Q: The target is a DUF3791 domain-containing protein from Bacillota: MSQTLQFKVFCIEQYKNKHNMTGAETMKRFKEYGVFNYLGSFFDVLHSTGAKYIVEDIDMFIAARQ

The starting antibody Fv is: VH: QVQLQESGPGLVKPSETLSLTCTVSGGSISSYDTLWGWIRQPPGKGLEWIGSIHPRGYTFYNPSLKSRVTISVDTSKNQFSLKMNSMTAADTAVYYCARWQIDFGLGDDGDNDKYFSYWGQGTLVTVSS VL: QSALTQPPSVSGAPGQRVAISCTGSSANIGDDYYVHWYQQLPRTAPKLLIYGSNKRPSGVPDRFSGSQSGTSASLVITGLQPEDEADYFCQSSYNNFARSVFGTGTKVTVL

Folding the sequences together gives this model.
Amino acid sequence: MSQTLQFKVFCIEQYKNKHNMTGAETMKRFKEYGVFNYLGSFFDVLHSTGAKYIVEDIDMFIAARQ
Amino acid sequence: QVQLQESGPGLVKPSETLSLTCTVSGGSISSYDTLWGWIRQPPGKGLEWIGSIHPRGYTFYNPSLKSRVTISVDTSKNQFSLKMNSMTAADTAVYYCARWQIDFGLGDDGDNDKYFSYWGQGTLVTVSS
Amino acid sequence: QSALTQPPSVSGAPGQRVAISCTGSSANIGDDYYVHWYQQLPRTAPKLLIYGSNKRPSGVPDRFSGSQSGTSASLVITGLQPEDEADYFCQSSYNNFARSVFGTGTKVTVL
């Protein structure tokens, strides 16, 4: 499993737990808003940050696209 | 409509630091589908990308300039800034700020399209004693 | 400073067709990178002319068109007008971290 794929899985787990969602619901939301593309594009800067920071970053990204 | 305006001194002494600010109006600097960039153009010559910044502060620099460039963002003022150390006569140029649009696709990869959709008017910076 | 190669100049009479090449390497232009074009009128800032290889922003006449194949791209102006006299720059983005490279620039002269 690539580092980028491992990071995306980690982001799903952290996001779903913060928002009390299922994995399936989280994957659907990430696909709807292009979160996977965003995480891949900024992998080098994001993967070394903490879980709280990453979830906040994803929340802001989704909010800007709603 | 998004507008960008450069501000800062037009004259810098050799070895000193250039400091420029770009003010964004007609839109939010906090848009996550954009980066905010600095480009320069020596008189009569081509365009050189200096660097870009994400609203959360992630920076990307031209490797040839990275050692002396710092770009920062202040979302509360809707501004981003350039500092460039150790200026020389070769750094005399028109300096532009620009919005670097990123068209994020809905796929799983970093497959995106990045282009400079809006530019400021430019400001001439002369490096002279 | 730029890594993308363009001819220094091209010229044509009003109504004619001119083409501007933009040539890179697999490190600059390739399967996963699009080329964009900017028009710079005398003493003005550059303005986006073509993005995504062949797409025109609103307000850009359809006499401007772009194409890309392999490590090369082309901007074509048909029906050349006097106001098209300007410098034209190509640009591509390389690697995933929002790095950018510009072409050397081409001056279009309307005879």
């Amino acid at each position: 499993m690539s580092q980028t794929l491992q990071f995306k899985v980690f982001c799903i787990e952290q996001y779903k737990n913060k928002h009390n969602m299922t994995g399936a619901e989280t994957m659907k939301r990430f696909k709807e808003y292009g979160v996977f593309n965003y995480l891949g594009s900024f992998f080098d800067v994001l993967h070394s940050t903490g879980a709280k920071y990453i979830v906040e970053d994803i929340d802001m990204f989704i909010a800007a696209r709603q | 409509q998004v507008q960008l305006q450069e501000s800062g001194p037009g004259l810098v002494k050799p070895s000193e630091t250039l400091s420029l600010t770009c003010t964004v109006s007609g839109g939010s600097i906090s848009s996550y589908d954009t980066l905010w960039g600095w480009i320069r153009q020596p008189p009569g010559k081509g365009l050189e990308w200096i660097g870009s910044i994400h609203p959360r502060g992630y920076t990307f620099y031209n490797p040839s300039l990275k050692s002396r460039v710092t770009i920062s963002v202040d979302t509360s003022k809707n501004q981003f800034s350039l500092k460039m150390n150790s200026m020389t006569a070769a750094d005399t140029a028109v300096y532009y700020c620009a919005r670097w649009q990123i068209d994020f696709g809905l796929g799983d990869d970093g497959d995106n399209d990045k282009y400079f959709s809006y530019w400021g008017q430019g400001t001439l910076v002369t490096v002279s004693s | 400073q730029s890594a993308l190669t363009q001819p220094p100049s091209v010229s044509g009479a009003p109504g004619q067709r001119v083409a501007i090449s933009c040539t890179g390497s697999s490190a600059n232009i390739g399967d996963d990178y699009y080329v964009h074009w900017y028009q710079q009128l005398p003493r003005t800032a550059p303005k986006l002319l073509i993005y995504g290889s062949n797409k025109r922003p609103s307000g850009v006449p359809d006499r401007f068109s772009g194409s890309q194949s392999g490590t090369s791209a082309s901007l074509v102006i048909t029906g050349l007008q006097p106001e098209d006299e300007a410098d034209y720059f190509c640009q591509s983005s390389y690697n995933n971290f929002a790095r950018s490279v510009f072409g050397t620039g081409t001056k279009v002269t309307v005879l």

A: All structures and binding changes here are computed, not measured. Numbering is sequential along each chain; H: and L: mark the antibody's heavy and light chains, and unprefixed residues are the target's.

Q: The first candidate has methionine in place of H:Tyr32 and H:Tyr58, and tyrosine in place of H:Arg56. H:Tyr32 lies against Tyr38, Met60 and Phe61, while the other two bond to Tyr53 and Asp57. Does this strengthen or weaken the predicted complex?

A: It weakens it, leaving no reliable placement. Losing two rings and a salt bridge together may be responsible.

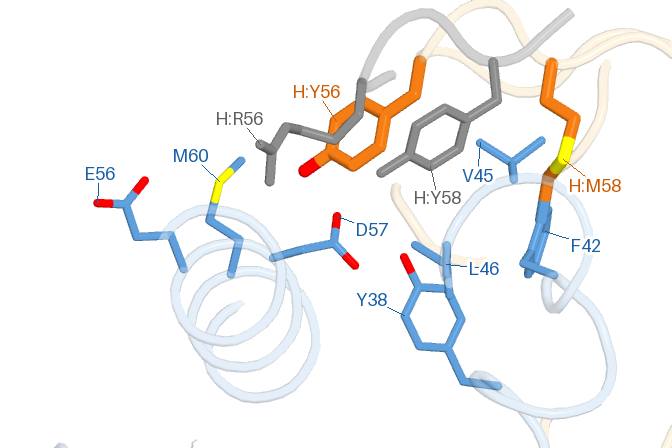
Methionine in place of H:Tyr58 and tyrosine in place of H:Arg56 near Phe42 and Asp57, with old side chains gray, new ones orange and target residues blue. In every panel, a dashed line is a polar contact in that particular model; the text counts only contacts that most of the models share.

Q: Valine in place of H:His54 removes a hydrogen bond to Tyr38. Would adding methionine in place of H:Leu106 and leucine in place of H:Gly110, both marginal contacts, give a stronger predicted partner?

A: An equivalent one, so the start remains the working design. The antibody shifts: valine meets Val45, methionine Tyr33 and Arg65, and leucine Asn37, perhaps offsetting lost hydrogen bonds.

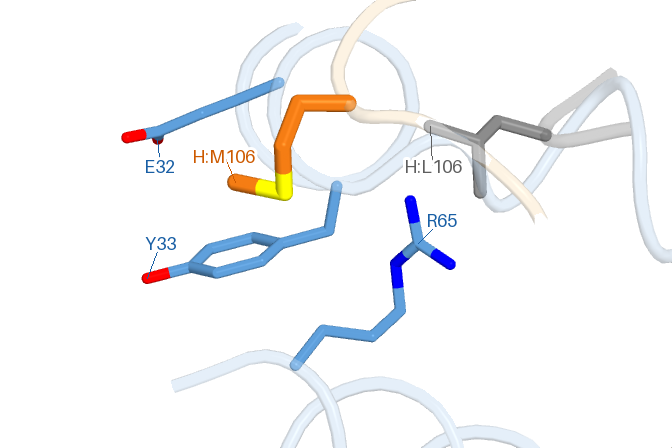
Methionine in place of H:Leu106 near Tyr33 and Arg65, with the old binder overlaid on the new pose.

Q: Is predicted binding improved by lysine in place of H:Leu106, which grazes Lys31 and Glu32, and serine in place of L:Asn96, which grazes Ser41?

A: It appears unchanged. Lysine stays peripheral and serine has no stable contact, suggesting neither side chain contributes much.

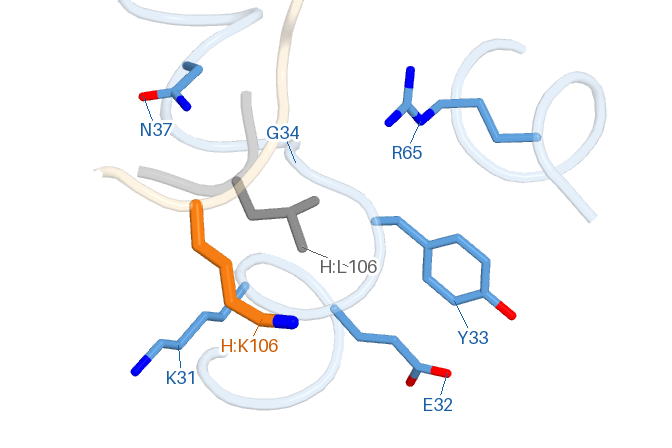
Lysine in place of H:Leu106 near Lys31 and Glu32.

Q: Take tyrosine in place of H:Arg56, Asp57's salt-bridge partner, and glutamate in place of H:Asp108, whose backbone bonds to Lys8. Is binding predicted to strengthen or weaken?

A: To weaken, with no dependable pose. Tyrosine cannot supply arginine's charge, a plausible cause.

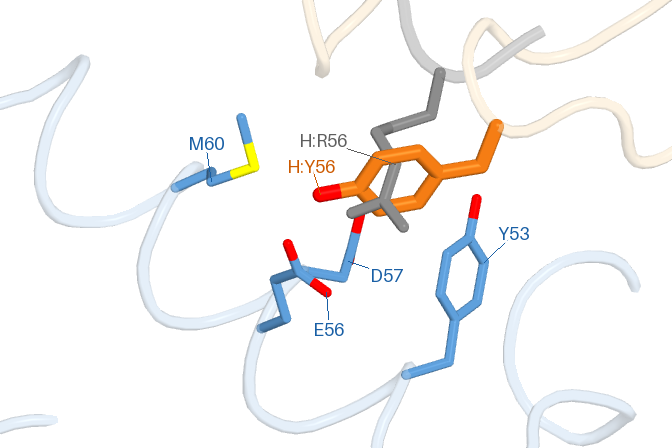
Tyrosine in place of H:Arg56 near Tyr53 and Asp57.

Q: Consider aspartate in place of H:Thr34, which has no stable contact, and tyrosine in place of both H:Asp108 and H:Phe104, which lies against Asn37, Tyr38 and Phe61. Is affinity predicted to rise?

A: Yes, and this becomes the working design. H:Tyr104 additionally reaches Arg65, while H:Tyr108 keeps the Lys8 bond and covers Met27, Lys31 and Phe36. H:Asp34 makes no contact, but neighboring H:Asp33 pairs with Arg65. Broader aromatic coverage in CDR-H3 probably helps, though no replacement is isolated.

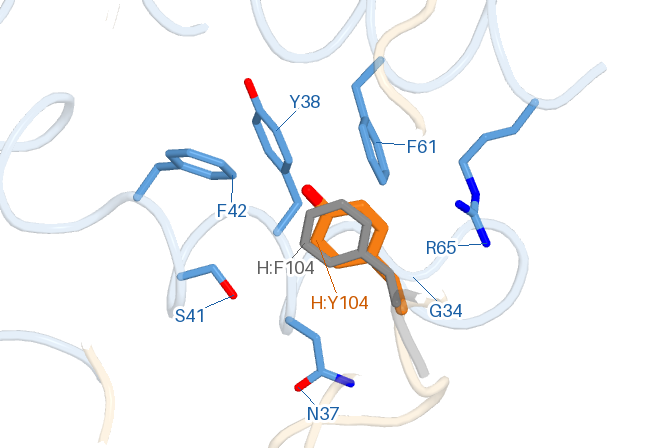
Tyrosine in place of H:Phe104 near Tyr38, Phe61 and Arg65.

Q: H:Asp109 forms a salt bridge with Lys8, and H:Asn112 bonds to Ser41. Do glutamine and serine, respectively, in their place strengthen or weaken the modelled complex?

A: Neither. Glutamine only brushes Lys8 and serine bonds to Asn37, so these particular polar links seem dispensable.

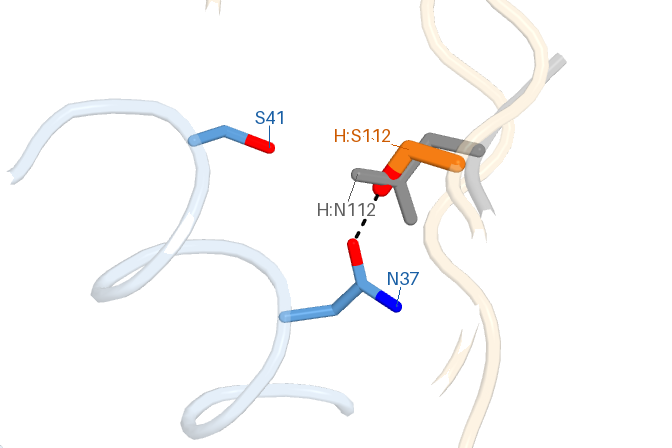
Serine in place of H:Asn112 near Asn37 and Ser41.

Q: Next is asparagine in place of H:Tyr58, which covers Phe42, Val45, Leu46 and Tyr53. With arginine in place of H:Gly110 and glutamine in place of H:Asn112, which bond to Asn37 and Ser41 respectively, is the predicted partner stronger?

A: Far weaker, with no trustworthy pose. Asparagine may leave the hydrophobic patch uncovered, and arginine may repel Lys8.

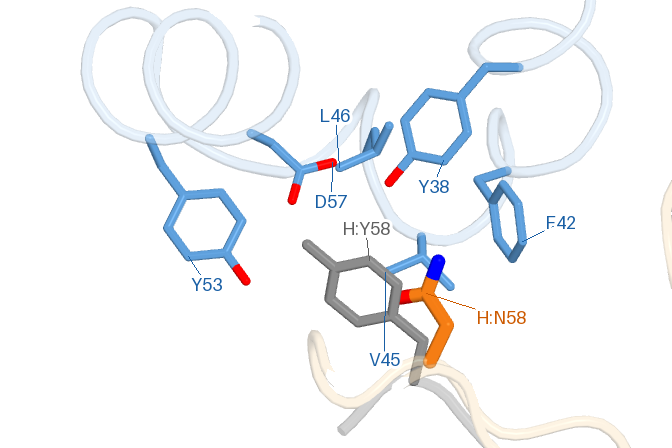
Asparagine in place of H:Tyr58 near Val45, Leu46 and Tyr53, overlaid on the earlier design's pose.

Q: Is predicted binding improved by glutamate in place of H:Gly110, whose backbone bonds to Asn37, and alanine in place of L:Ser100, which has no stable contact?

A: It appears so, greatly, making this the working design. Glutamate rests against Gly40 and takes over the Lys8 salt bridge from H:Asp109. H:Ile102 now meets Phe42, and H:Leu106's backbone bonds to Lys31. Alanine makes no contact, so the new charge pair is the likelier, though unproven, cause.

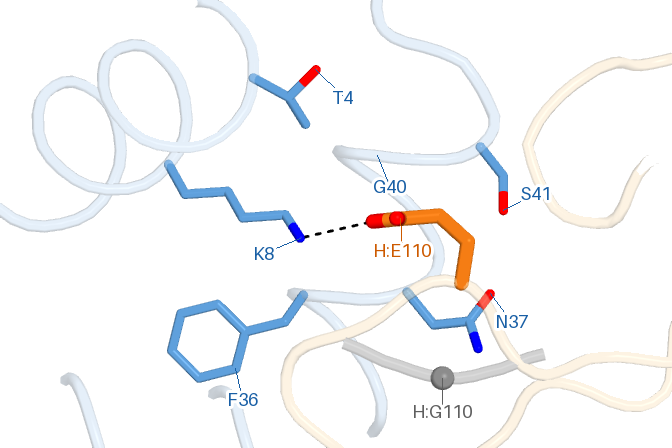
Glutamate in place of H:Gly110 near Lys8 and Gly40.

Q: What is predicted for valine in place of H:Ile102, which touches Phe42, and alanine in place of H:Gly107, which skims Lys31, Phe36 and Asn37?

A: Much weaker binding. Neither holds a contact, and nearby backbone bonds to Lys31 and Lys8 disappear. Valine may be too short, and the loop may need glycine's flexibility.

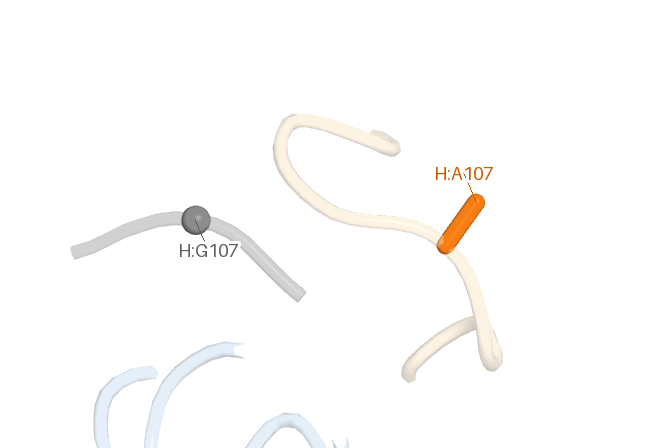
Alanine in place of H:Gly107, with the old binder overlaid on the new pose and no target residue close enough to draw.

Q: Do phenylalanine in place of H:Pro55, which has no stable contact, and aspartate in place of the lightly touching H:Gly107 raise predicted affinity?

A: No, it falls sharply. Aspartate pairs with Lys31, but phenylalanine finds no partner, and H:His54 and H:Tyr58 lose bonds to Tyr38 and Asp57. Removing proline and glycine may reshape both loops.

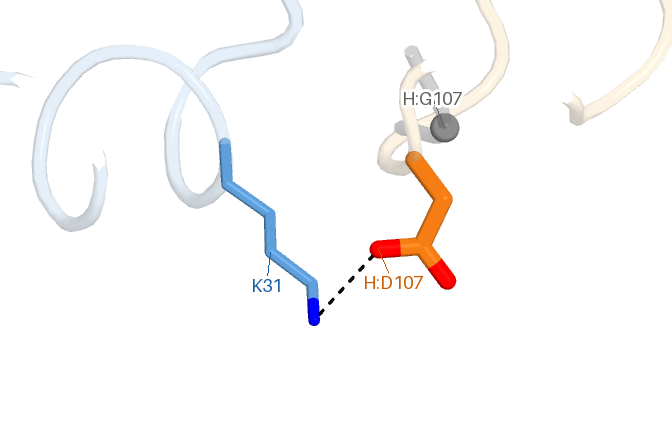
Aspartate in place of H:Gly107 near Lys31.

Q: H:Arg56 contacts Tyr53, Asp57 and Met60, and L:Phe97 brushes Asp44. Do lysine and glycine, respectively, in their place strengthen or weaken the computed complex?

A: They weaken it greatly. Lysine keeps the Asp57 salt bridge but loses Met60 and the Tyr53 hydrogen bond, moving toward Tyr38, Val45 and Leu46. Glycine makes no contact, and H:Tyr32 loses several. Charge alone may not substitute for arginine's flat, multiply bonding tip.

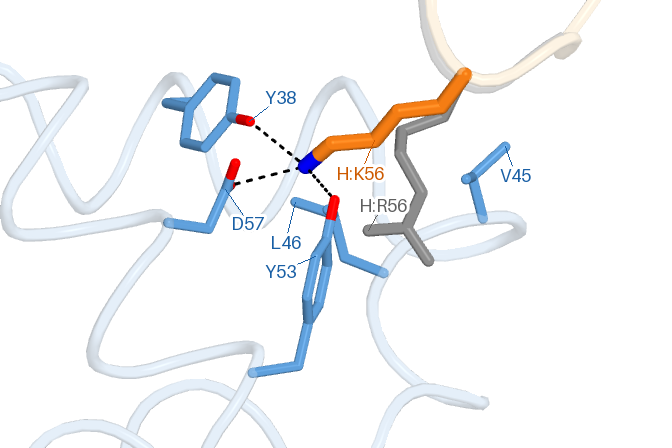
Lysine in place of H:Arg56 near Tyr38, Tyr53 and Asp57, with the old binder overlaid on the new pose.

Q: Would isoleucine in place of H:Leu35, which touches Phe42, and tryptophan in place of H:Arg56, Asp57's partner, give a stronger predicted binder?

A: A far weaker one, without a credible pose. Bulky, uncharged tryptophan probably suits Asp57 poorly, and isoleucine's different branching may contribute.

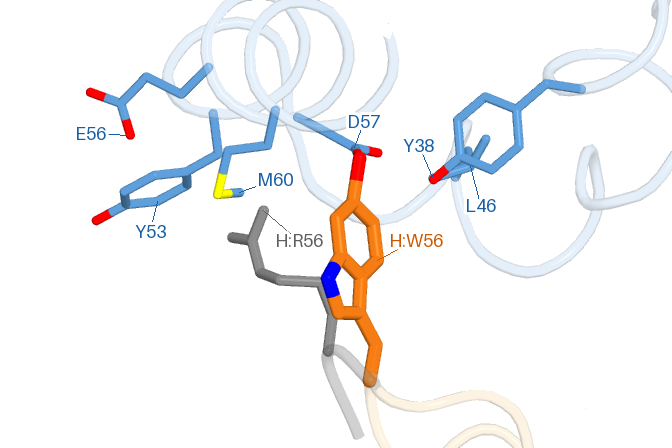
Tryptophan in place of H:Arg56 near Tyr53, Asp57 and Met60.

Q: H:Phe60 lies against Phe42 and Val45. Is predicted binding improved by histidine in its place, with lysine in place of H:Arg56 and aspartate in place of H:Gly107?

A: It appears much worse. Lysine and aspartate form salt bridges with Asp57 and Lys31, but histidine merely grazes Asp44. The charge pairs apparently cannot make up for lost hydrophobic contact.

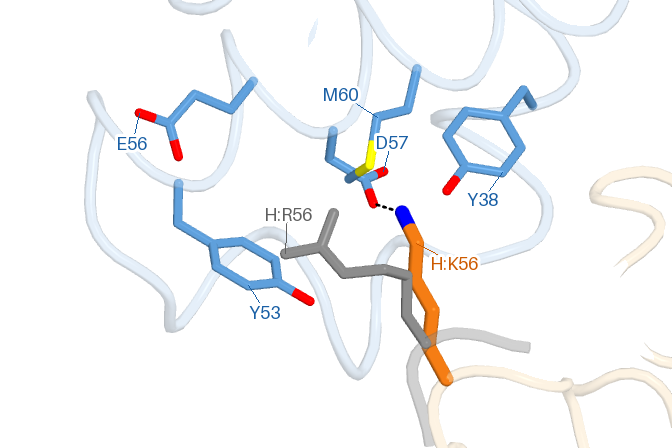
Lysine in place of H:Arg56 near Asp57 and Met60.

Q: Now lysine in place of H:Arg56 joins proline in place of H:Tyr108, which covers Lys31 and Phe36, and asparagine in place of the noncontacting L:Ser53. Is binding predicted to strengthen or weaken?

A: To weaken greatly. Proline keeps the backbone bond to Lys8 but loses the ring's contacts, lysine loses the Tyr53 hydrogen bond, and asparagine makes no contact. Either loss could matter.

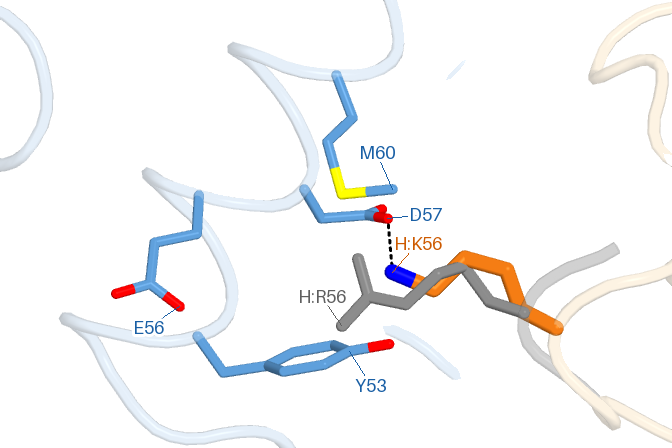
Lysine in place of H:Arg56 near Tyr53 and Asp57.

Q: Does predicted affinity rise with lysine in place of H:Arg56, aspartate in place of H:Gly107, and threonine in place of L:Ala98, which skims Phe42?

A: No, it drops steeply. Lysine keeps only its salt bridge, aspartate has no stable partner, and threonine grazes Ser41. H:His54 and H:Tyr58 lose hydrogen bonds too, suggesting a loosened CDR-H2.

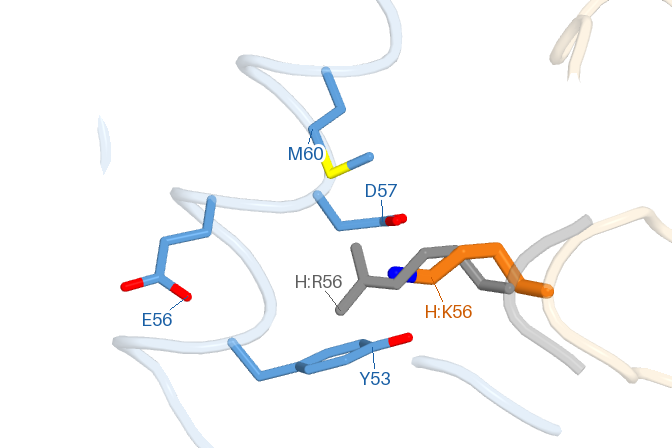
Lysine in place of H:Arg56 near Asp57.

Q: Do serine in place of H:Tyr58, which spans Val45, Leu46, Tyr53 and Asp57, and leucine in place of H:Glu110, Lys8's partner, strengthen or weaken the modelled complex?

A: They weaken it greatly. Serine reaches only Val45. Leucine touches Gly40 and bonds to Asn37 through its backbone, but cannot pair with Lys8. Both losses plausibly contribute.

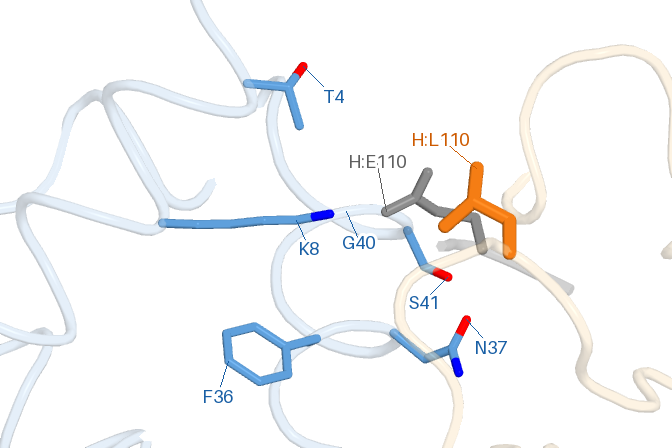
Leucine in place of H:Glu110 near Lys8, Asn37 and Gly40.

Q: Would phenylalanine in place of H:Tyr32, which now bonds to Asp57, and valine in place of H:Leu35, beside Phe42, give a stronger predicted partner?

A: A far weaker one. Phenylalanine keeps the ring contacts and adds Ala64 but loses the hydrogen bond, while valine scarcely reaches Phe42. The hydroxyl, leucine's length, or both seem important.

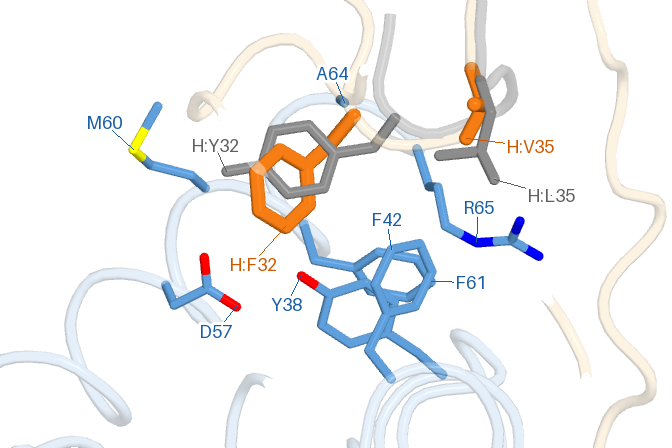
Phenylalanine in place of H:Tyr32 and valine in place of H:Leu35 near Phe42, Asp57 and Phe61.

Q: Is predicted binding improved by tryptophan in place of H:Tyr58, which bonds to Tyr53 and Asp57, and proline in place of H:Asp111, whose backbone bonds to Asn37?

A: It appears to worsen. Tryptophan covers the hydrophobic patch, including Phe42, but loses the Asp57 hydrogen bond, and proline only brushes Asn37. Extra bulk may not repay the missing bonds.

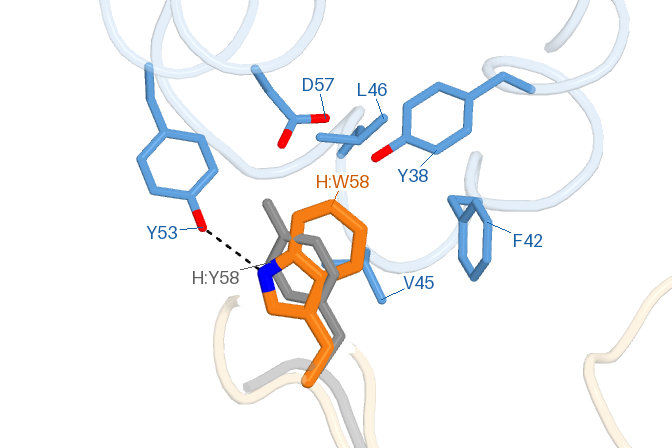
Tryptophan in place of H:Tyr58 near Phe42, Tyr53 and Asp57.

Q: Which design is best overall?

A: The working design carrying H:Asp34, H:Tyr104, H:Tyr108, H:Glu110 and L:Ala100 is predicted to bind far better than the start: VH: QVQLQESGPGLVKPSETLSLTCTVSGGSISSYDDLWGWIRQPPGKGLEWIGSIHPRGYTFYNPSLKSRVTISVDTSKNQFSLKMNSMTAADTAVYYCARWQIDYGLGYDEDNDKYFSYWGQGTLVTVSS VL: QSALTQPPSVSGAPGQRVAISCTGSSANIGDDYYVHWYQQLPRTAPKLLIYGSNKRPSGVPDRFSGSQSGTSASLVITGLQPEDEADYFCQSSYNNFARAVFGTGTKVTVL

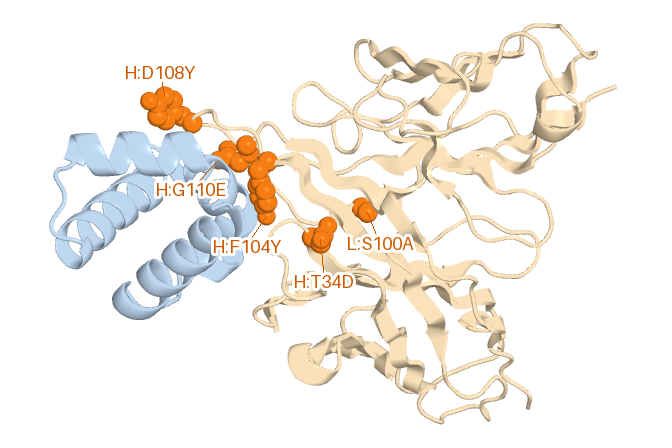
The final complex, with the target pale blue, the binder pale orange and changed side chains as orange spheres.

Q: What does this target want from a binder?

A: The heavy chain carries the modelled interface, and because replacements come in groups, individual preferences are inferred. The predictions favor H:Arg56 flanked by H:Tyr32 and H:Tyr58, all bonding to Asp57 while covering its hydrophobic surroundings. Around Phe42 they favor the nonpolar H:Leu35, H:Phe60 and H:Ile102, with H:His54 bonding to Tyr38. In CDR-H3 they favor tyrosines at H:104 and H:108, glycine at H:107, and glutamate at H:110 facing Lys8.

H:106, H:109 and H:112 look more tolerant. The predictions disfavor replacing H:Arg56, even with lysine, shrinking the hydrophobic contacts, removing the hydroxyls that reach Asp57, or adding a side chain at H:107, even one that gains a salt bridge.